The patch that this nanobody covers on its target, a DUF7768 domain-containing protein, is made mainly of one face of a helix, a neighbouring strand and the loop that joins them. The helix presents aliphatic side chains flanked by polar ones, while the strand offers aromatic rings and backbone groups available for hydrogen bonding.

The target sequence is: MQLYKTEANMIRVIVETPFKGATPEEQDANIEYARACAHDCIVNHQEAPFLSHLLYTQKGILDDAIQGERQLGIDAGLVWGTVAEATIVYTDRGVSQGMQYGILNAINANRPIFYRSLGHK

The starting binder sequence is: EVQLQASGGGLVQPGGSLRLSCAASGITVSDYLVSWYRQAPGKQREVVATILTVGITIYQDSVEGRFTISRDMAKNTVYLQMNSLKPEDTAVYFCNARKANNPSEQYWGQGTQVTVSS

This is the structural model for those sequences.
């Protein structure tokens, strides 16, 4: 039974963007890029985006440097993947190994995959 | 009219190599996500390697560094080079071509058996 209906015809999407950078500055740039991609999903595509790097890796939630917590974050993200209608891959900053695992998960789940670009980053 | 013909399987000793081929007709392989799947007896079919339309290659952890997926656009064929083969690689291998954004449009080749000697 569905007690709530969303007002928009938004679909749930997993969004793949890079996170780890060679420097803290590159990693911060990846996070800012992820925010821009989430904005694009919501504003321009009427999508409900999920980006693990904008939630689980936040201070006080999970810490990738703590053994066991990285796996918990991966497992939690996979659970969100089970209800997502598509995976959106933003390619402006390349396709990192973490993004490649996300694409493989989408293929295994038979989930539609879309490639996108913001145009300038 | 779309056909994917998978070939190149066989019996090989541990540490050996095989090259699988997936020849396509009725589609252009570079317009599709092309994957190699494998299915061992009693197990679910699993993807082991994928080549994206833009040429990026992706591998399951258990085969990375040992398997290489590639394509030959002139022959409209996708290959899986399998090196350092292990008994756990024994399976029927299938090639698959699918549209990235429309998984309802996908095509399967027939399986080719790979047996790493026992």
């Amino acid at each position: 039974m569905q007690l709530y209906k969303t007002e928009a015809n938004m679909i749930r999407v997993i969004v793949e963007t890079p996170f780890k950078g060679a420097t803290p500055e590159e990693q911060d740039a990846n996070i800012e890029y992820a925010r821009a991609c989430a904005h694009d999903c919501i504003v321009n595509h009427q999508e409900a985006p999920f980006l693990s790097h904008l939630l689980y890796t936040q201070k006080g939630i999970l810490d990738d440097a703590i053994q066991g917590e990285r796996q918990l974050g991966i497992d939690a993200g996979l659970v969100w993947g089970t209800v997502a209608e598509a995976t959106i891959v933003y390619t402006d900053r390349g396709v990192s190994q973490g993004m490649q695992y996300g694409i493989l998960n989408a293929i295994n789940a038979n989930r539609p995959i879309f490639y996108r670009s913001l145009g300038h980053k | 009219e779309v056909q994917l013909q998978a070939s190149g399987g066989g019996l090989v000793q541990p540490g050996g190599s095989l090259r699988l081929s997936c020849a396509a007709s009725g589609i252009t392989v570079s317009d599709y996500l092309v994957s190699w799947y494998r299915q061992a007896p009693g197990k679910q079919r699993e993807v082991v390697a994928t080549i994206l339309t833009v040429g990026i290659t992706i591998y399951q952890d258990s085969v990375e560094g040992r398997f290489t997926i590639s394509r030959d656009m002139a022959k409209n064929t996708v290959y899986l080079q399998m090196n350092s083969l292990k008994p756990e690689d024994t399976a029927v291998y299938f090639c698959n071509a699918r549209k990235a954004n429309n998984p309802s449009e996908q095509y399967w080749g027939q399986g080719t058996q790979v047996t790493v000697s026992s």

Residues are numbered sequentially along each chain, so binder positions do not follow an antibody numbering scheme. All structures and binding effects described here are computed rather than measured, and they may be mistaken.

In the starting model, the binder's CDR1 and CDR2 supply most of the nonpolar contact. Binder Leu33 and Thr50 rest against target Ile107, binder Leu52 meets target Ile103, and binder Ile56 meets target Val95. Binder Ile58 lies across Gln100, Ile103 and Leu104 of the target helix, and the framework residue Asp61 hydrogen bonds to target Tyr101. CDR3 runs along the target's loop and strand, from Asn110 to Phe114. Each variant is made from the best design so far, called the baseline, and compared with it. The starting design is the first baseline.

Introduced into the binder, L33N gives a predicted affinity that is severely compromised. Leu33, in CDR1, normally lies against target Ile107, and the variant has no reliable modelled arrangement from which to read new contacts. Asparagine is close to leucine in size but ends in a polar amide, which is probably a poor partner for a hydrocarbon side chain that cannot hydrogen bond. Leucine stays.

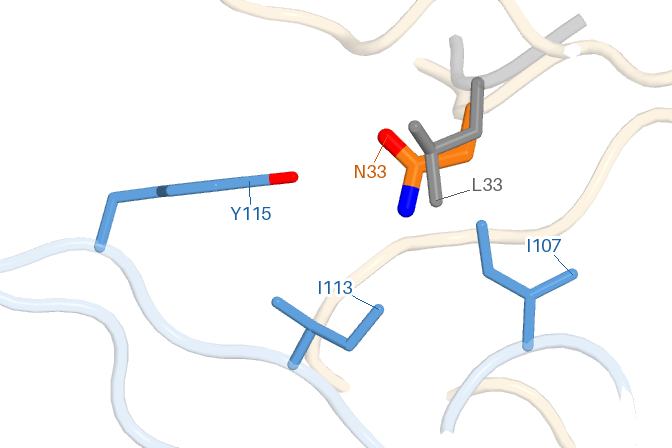
L33N is shown near target Ile107, Ile113 and Tyr115, with the old side chain in gray, the new one in orange and target residues in blue, as in all the close-ups. Only one of the repeated predictions is pictured each time, with dashes for its possible hydrogen bonds; some don't hold up in repeat predictions, and the text doesn't count them.

The L33I variant is predicted to bind the target much less tightly than the baseline. Again the complex cannot be modelled with confidence, although isoleucine is as nonpolar as the leucine it replaces. It branches closer to the backbone, however, and may not reach target Ile107 in the same way. Taken together, the two substitutions suggest that this position depends on leucine's shape as well as its hydrophobicity, and Leu33 is kept.

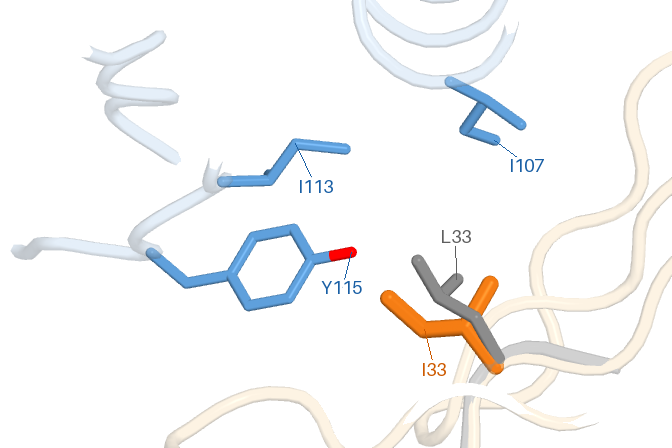
The L33I variant is laid onto the earlier design's pose, beside target Ile107, Ile113 and Tyr115.

With I58P, the binder's computed affinity falls steeply. Ile58, in CDR2, spans target Gln100, Ile103 and Leu104, whereas the proline variant finds no dependable placement on the target. Proline has less reach, lacks a backbone NH and restricts the chain's conformation. It could therefore both remove the contact with the helix and distort CDR2, and this variant cannot separate the two effects. The baseline keeps Ile58.

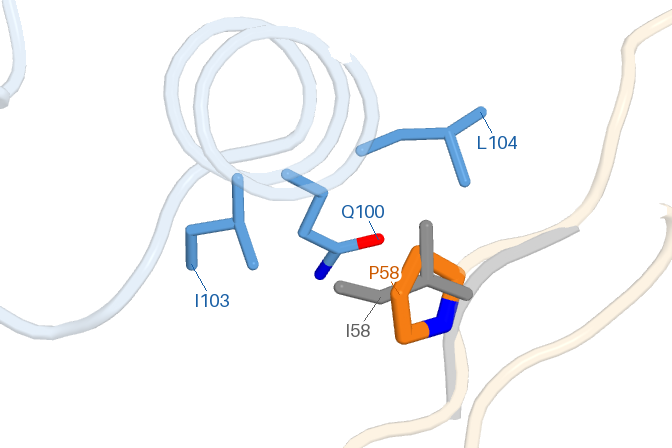
The I58P variant is laid onto the earlier design's pose, with target Gln100, Ile103 and Leu104.

Introduced into the baseline, S35W produces a large predicted loss in binding. Ser35, at the end of CDR1, only grazes target Ile107, and with tryptophan there the binding geometry becomes uncertain. A plausible reading is that the indole ring is too big for the space between the binder and the helix. A residue that makes little contact does not necessarily have room to grow. Serine is retained.

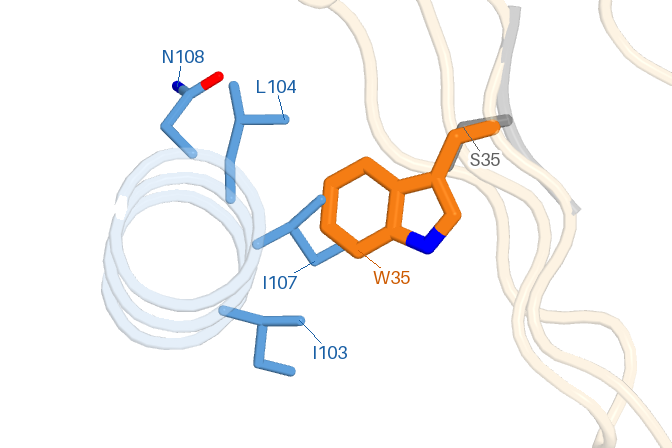
The S35W variant is laid onto the earlier design's pose, near target Ile103, Leu104, Ile107 and Asn108.

With A100E, affinity for the target is expected to increase. Ala100, in CDR3, pairs its backbone with that of target Ile113. Glutamate preserves this hydrogen bond and adds a side chain long enough to lie against target Tyr115 and hydrogen bond to it. Tyrosine suits such a partner, having a ring for the methylene groups to rest on and a hydroxyl that can donate to a carboxylate.

The surrounding CDR3 contacts also rearrange. Binder Arg98 leaves the backbone of target Arg111 and bonds instead to the backbone of target Ile107 and to target Asn110, while binder Asn101 gives up its backbone bond to target Ile113. The gain may come from the new tyrosine contact, this rearrangement or both. A100E joins the baseline.

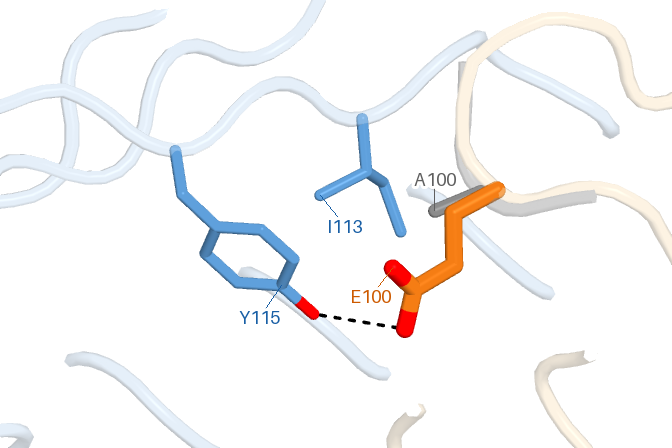
A100E is shown with target Ile113 and Tyr115.

E100L leaves the nanobody a far weaker binder in the prediction. The glutamate's hydrogen bond to target Tyr115 is one that a leucine side chain cannot make, and the variant yields no trustworthy complex to inspect. Losing the polar tip is a possible cause, but nothing can be said here about what leucine touches. Glu100 remains.

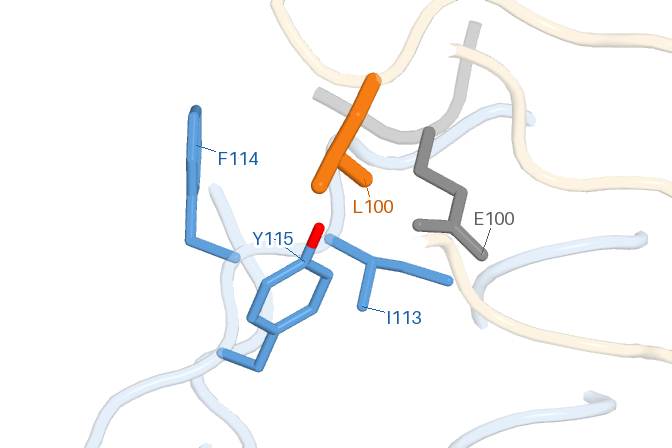
E100L is shown with target Ile113, Phe114 and Tyr115.

Introduced into CDR3, R98D gives a sharply reduced predicted affinity. Binder Arg98 hydrogen bonds to the backbone of target Ile107 and to target Asn110, around the end of the helix, and the aspartate variant cannot be placed with any certainty. Arginine is a long hydrogen bond donor, well suited to reaching a backbone carbonyl. Aspartate is short, negative and an acceptor, so it presumably cannot do the same job. Arg98 is kept.

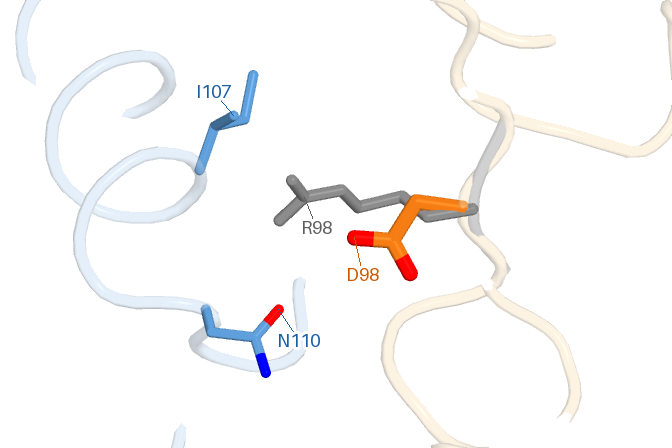
The R98D variant is laid onto the earlier design's pose, next to target Ile107 and Asn110.

The complex with the V54I variant is predicted to be tighter than the baseline complex. Val54, in CDR2, has no persistent contact with the target, but isoleucine, longer by one carbon, reaches target Tyr115. The small extension appears to add nonpolar contact while preserving valine's branched shape. The tyrosine is now engaged from both CDR2 and CDR3, and the baseline from here carries V54I+A100E.

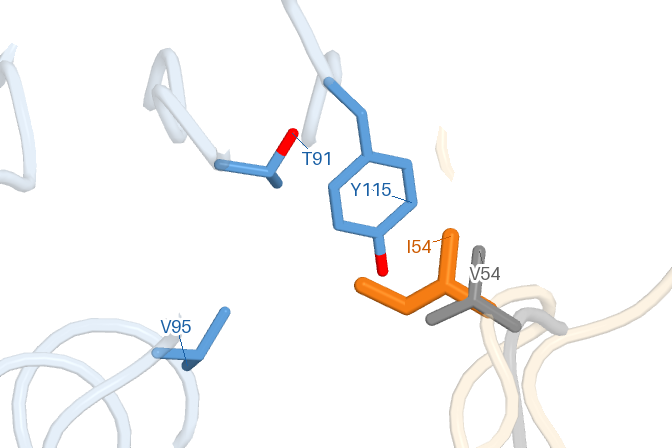
V54I is shown among target Thr91, Val95 and Tyr115.

When the binder is modified by L52D, its modelled affinity falls. Leu52, in CDR2, sits against target Ile103, whereas aspartate leaves that residue and turns to target Tyr115, touching it and forming a hydrogen bond. Meanwhile binder Glu100 loses its own bond to the tyrosine, and binder Arg98 loses its bonds to target Ile107 and Asn110. New contacts of binder Val47 with target Leu104, and of binder Pro103 with target Arg111, apparently do not compensate. Leucine stays.

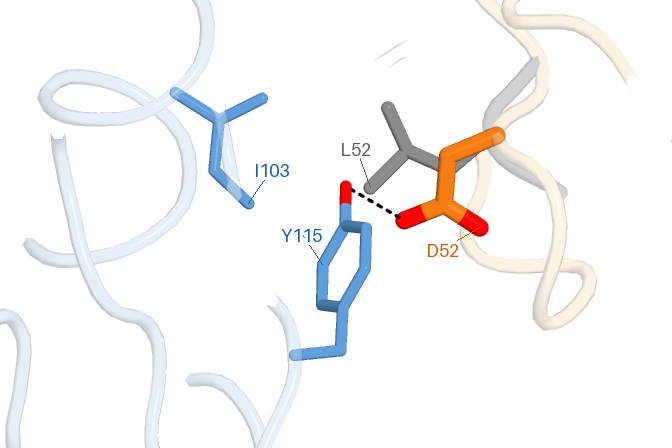
L52D is shown with target Ile103 and Tyr115.

Introduced into the baseline, L52N produces a predicted loss in binding. Like aspartate, asparagine trades the contact with target Ile103 for a hydrogen bond and contact with target Tyr115, but it is uncharged and the other contacts are left in place. The negative charge therefore seems insufficient to explain the aspartate result. What both variants lose is the nonpolar contact with Ile103, which is probably worth more than another bond to the tyrosine. Leu52 is retained.

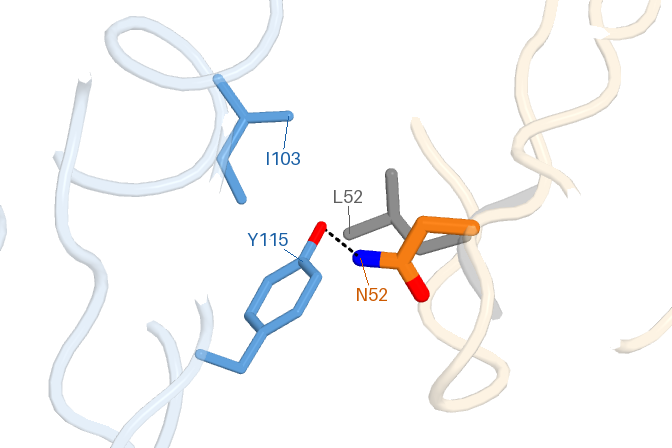
L52N is shown with target Ile103 and Tyr115.

With E100G, affinity is expected to decrease greatly. Glycine maintains the backbone bond to target Ile113 but has no side chain to offer target Tyr115. Binder Asn101 regains its backbone bond to target Ile113, and binder Arg98 lets go of target Ile107 and Asn110, so CDR3 partly returns to its starting pattern. Backbone pairing alone seems not to be enough, and glycine's flexibility may add to the cost. Glu100 stays.

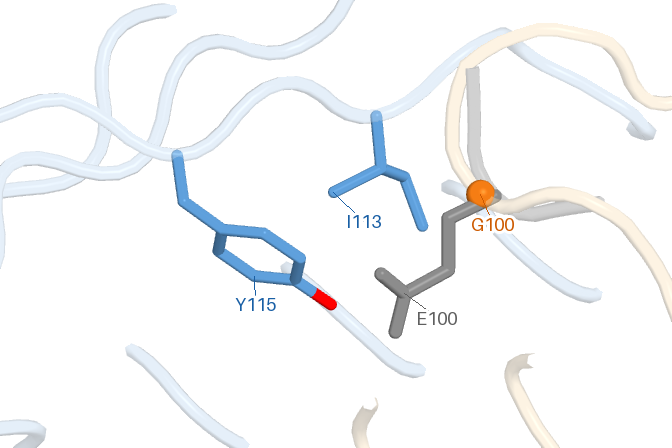
E100G is shown with target Ile113 and Tyr115.

E100L, now made in the baseline that includes Ile54, leaves a binder predicted to be much weaker. This time there are contacts to examine. Leucine holds the backbone bond to target Ile113 and lies against both Ile113 and Tyr115, while binder Asp61 gains contact with target Tyr101. Yet the hydrogen bond to Tyr115 is gone, as are the bonds from binder Arg98 to target Ile107 and Asn110. Of alanine, glycine, leucine and glutamate, only glutamate comes with this set of bonds, which suggests that its carboxylate helps organize CDR3. It is kept.

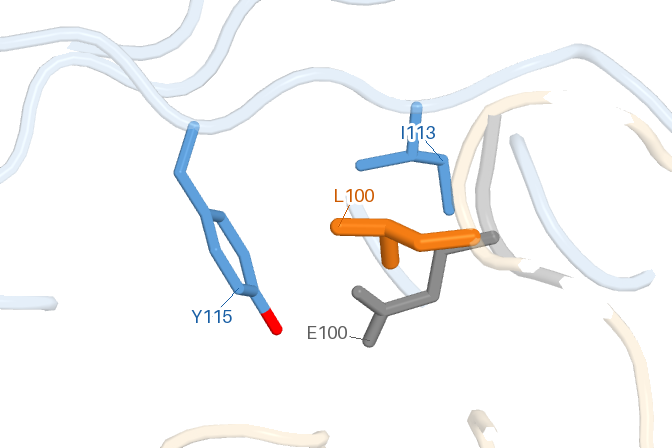
E100L is shown with target Ile113 and Tyr115.

Introduced into the binder, I54R gives a computed affinity that is badly compromised. The contact of Ile54 with target Tyr115 disappears, and the whole nanobody is modelled in a different pose. There the arginine hydrogen bonds to the backbone of target Met10 and forms a salt bridge with target Glu85, but also comes close to the like charge of target Arg12. These contacts belong to another arrangement and are not additions to the existing interface. A long, charged side chain probably fits the original site poorly, and Ile54 remains.

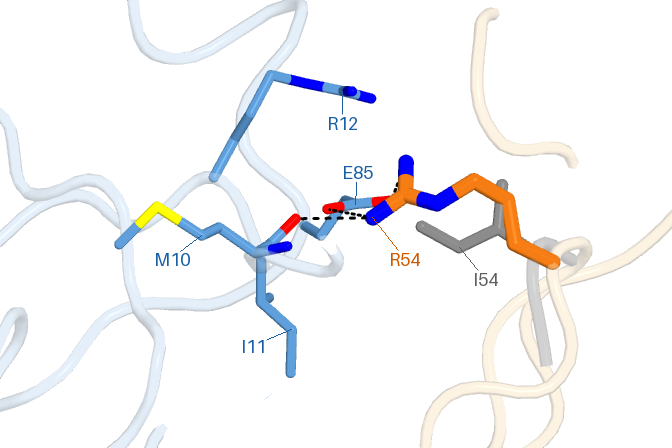
I54R is shown with target Met10, Ile11, Arg12 and Glu85, the old binder being laid onto the new pose.

The T57Q variant is predicted to bind about as tightly as the baseline. Thr57 lies in CDR2 between two residues that contact the target, but itself only brushes target Gln100, and glutamine does no more. The longer amide side chain seems to find nothing useful to bond with. The baseline is unchanged.

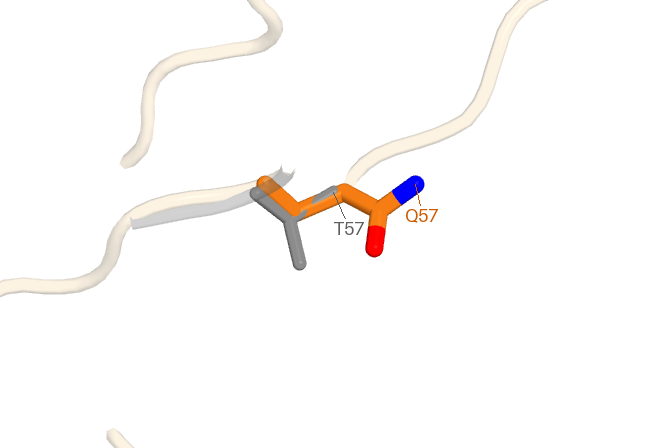
T57Q is shown, with no target residue close enough to be drawn.

With T57R, the binder's predicted affinity holds roughly steady. Arginine, like threonine, has only marginal contact with target Gln100. Since neither added length nor a positive charge makes much difference, this side chain probably faces solvent. Thr57 is left in place.

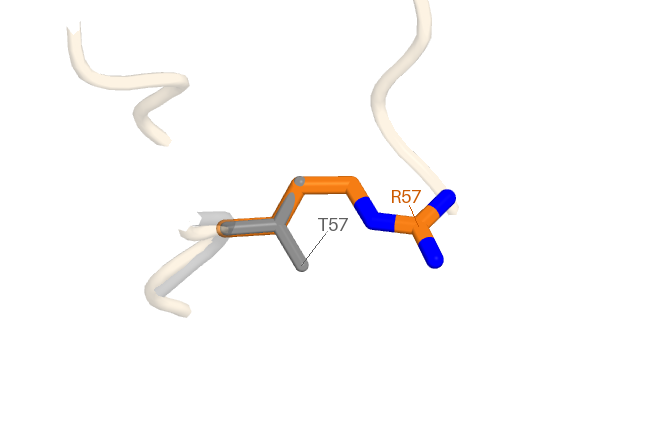
T57R is shown, with no target residue near enough to appear.

Introduced into the baseline, L52F produces a large loss in modelled binding. Phenylalanine keeps leucine's contact with target Ile103 and extends to target Gln100 and Leu104. Binder Arg98 also gains contact with target Ile107, and binder Pro103 with target Arg111. However, binder Thr50 comes away from target Ile107, and the hydrogen bonds from binder Asp61 to target Tyr101 and from binder Gln106 to target Asn110 are lost. The ring may wedge the binder out of position, so that more local contact costs interactions elsewhere. Leu52 is kept.

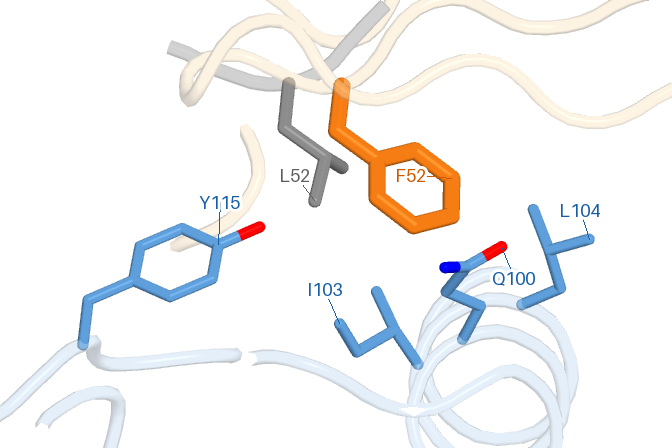
L52F is shown with target Gln100, Ile103, Leu104 and Tyr115.

With P103L, affinity is expected to drop substantially. Pro103, in CDR3, rests on Asn110 and Pro112 of the target loop, and leucine touches both of these as well as Arg111. Elsewhere, the same interactions fail as with L52F: binder Thr50 with target Ile107, binder Asp61 with target Tyr101, and binder Gln106 with target Asn110. Proline's compact, rigid ring may hold CDR3 in a shape that lets the rest of the binder sit properly. Proline stays.

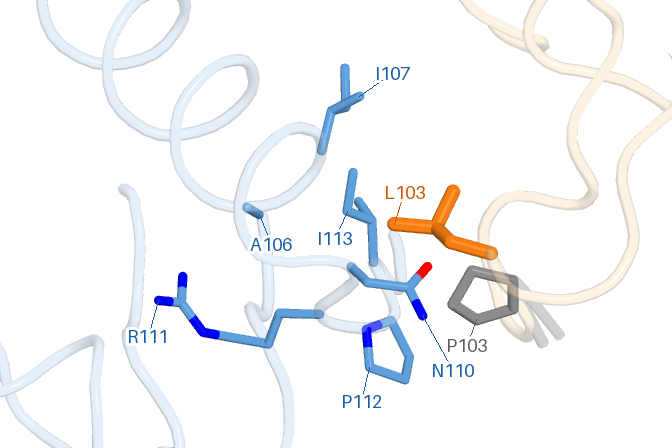
P103L is shown with target Ala106, Ile107, Asn110, Arg111, Pro112 and Ile113.

The best design overall is V54I+A100E. It is predicted to bind far better than the starting nanobody, and its interface is modelled with confidence.

Its sequence is: EVQLQASGGGLVQPGGSLRLSCAASGITVSDYLVSWYRQAPGKQREVVATILTIGITIYQDSVEGRFTISRDMAKNTVYLQMNSLKPEDTAVYFCNARKENNPSEQYWGQGTQVTVSS

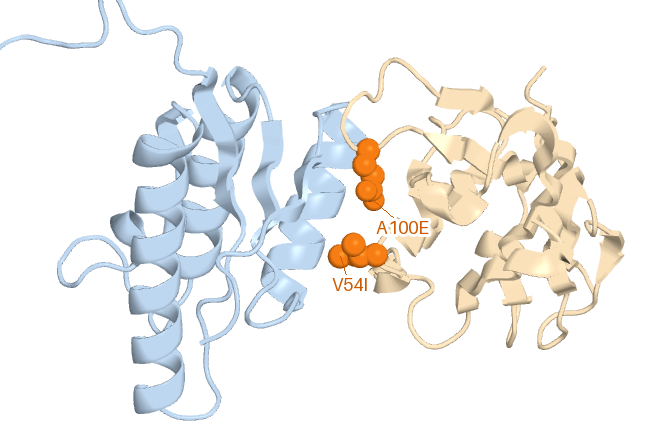
The whole final complex is shown with the target in pale blue, the binder in pale orange and the side chains that differ from the start as orange spheres.

On the target helix, the predictions favor closely fitted aliphatic side chains from the binder: leucine at 33 against target Ile107, leucine at 52 against target Ile103, and isoleucine at 58 across target Gln100, Ile103 and Leu104. On the strand, they favor engaging target Tyr115 with isoleucine at binder position 54 and glutamate at 100, whose backbone also pairs with target Ile113. Around the connecting loop, they favor a long donor, arginine, at binder position 98 and a compact proline at 103. Binder Thr50, Ile56, Asp61, Asn101 and Gln106 complete the modelled interface, but their requirements are untested, while position 57 accepts both polar replacements tried.

The predictions argue against polar residues at binder positions 33 and 52, isoleucine at 33, bulky aromatics at 35 and 52, proline at 58, arginine at 54 and aspartate at 98. They also disfavor giving up the carboxylate at 100 or the proline at 103. The substitutions they favor are modest extensions that reach target Tyr115 while leaving the nonpolar contacts with the helix intact.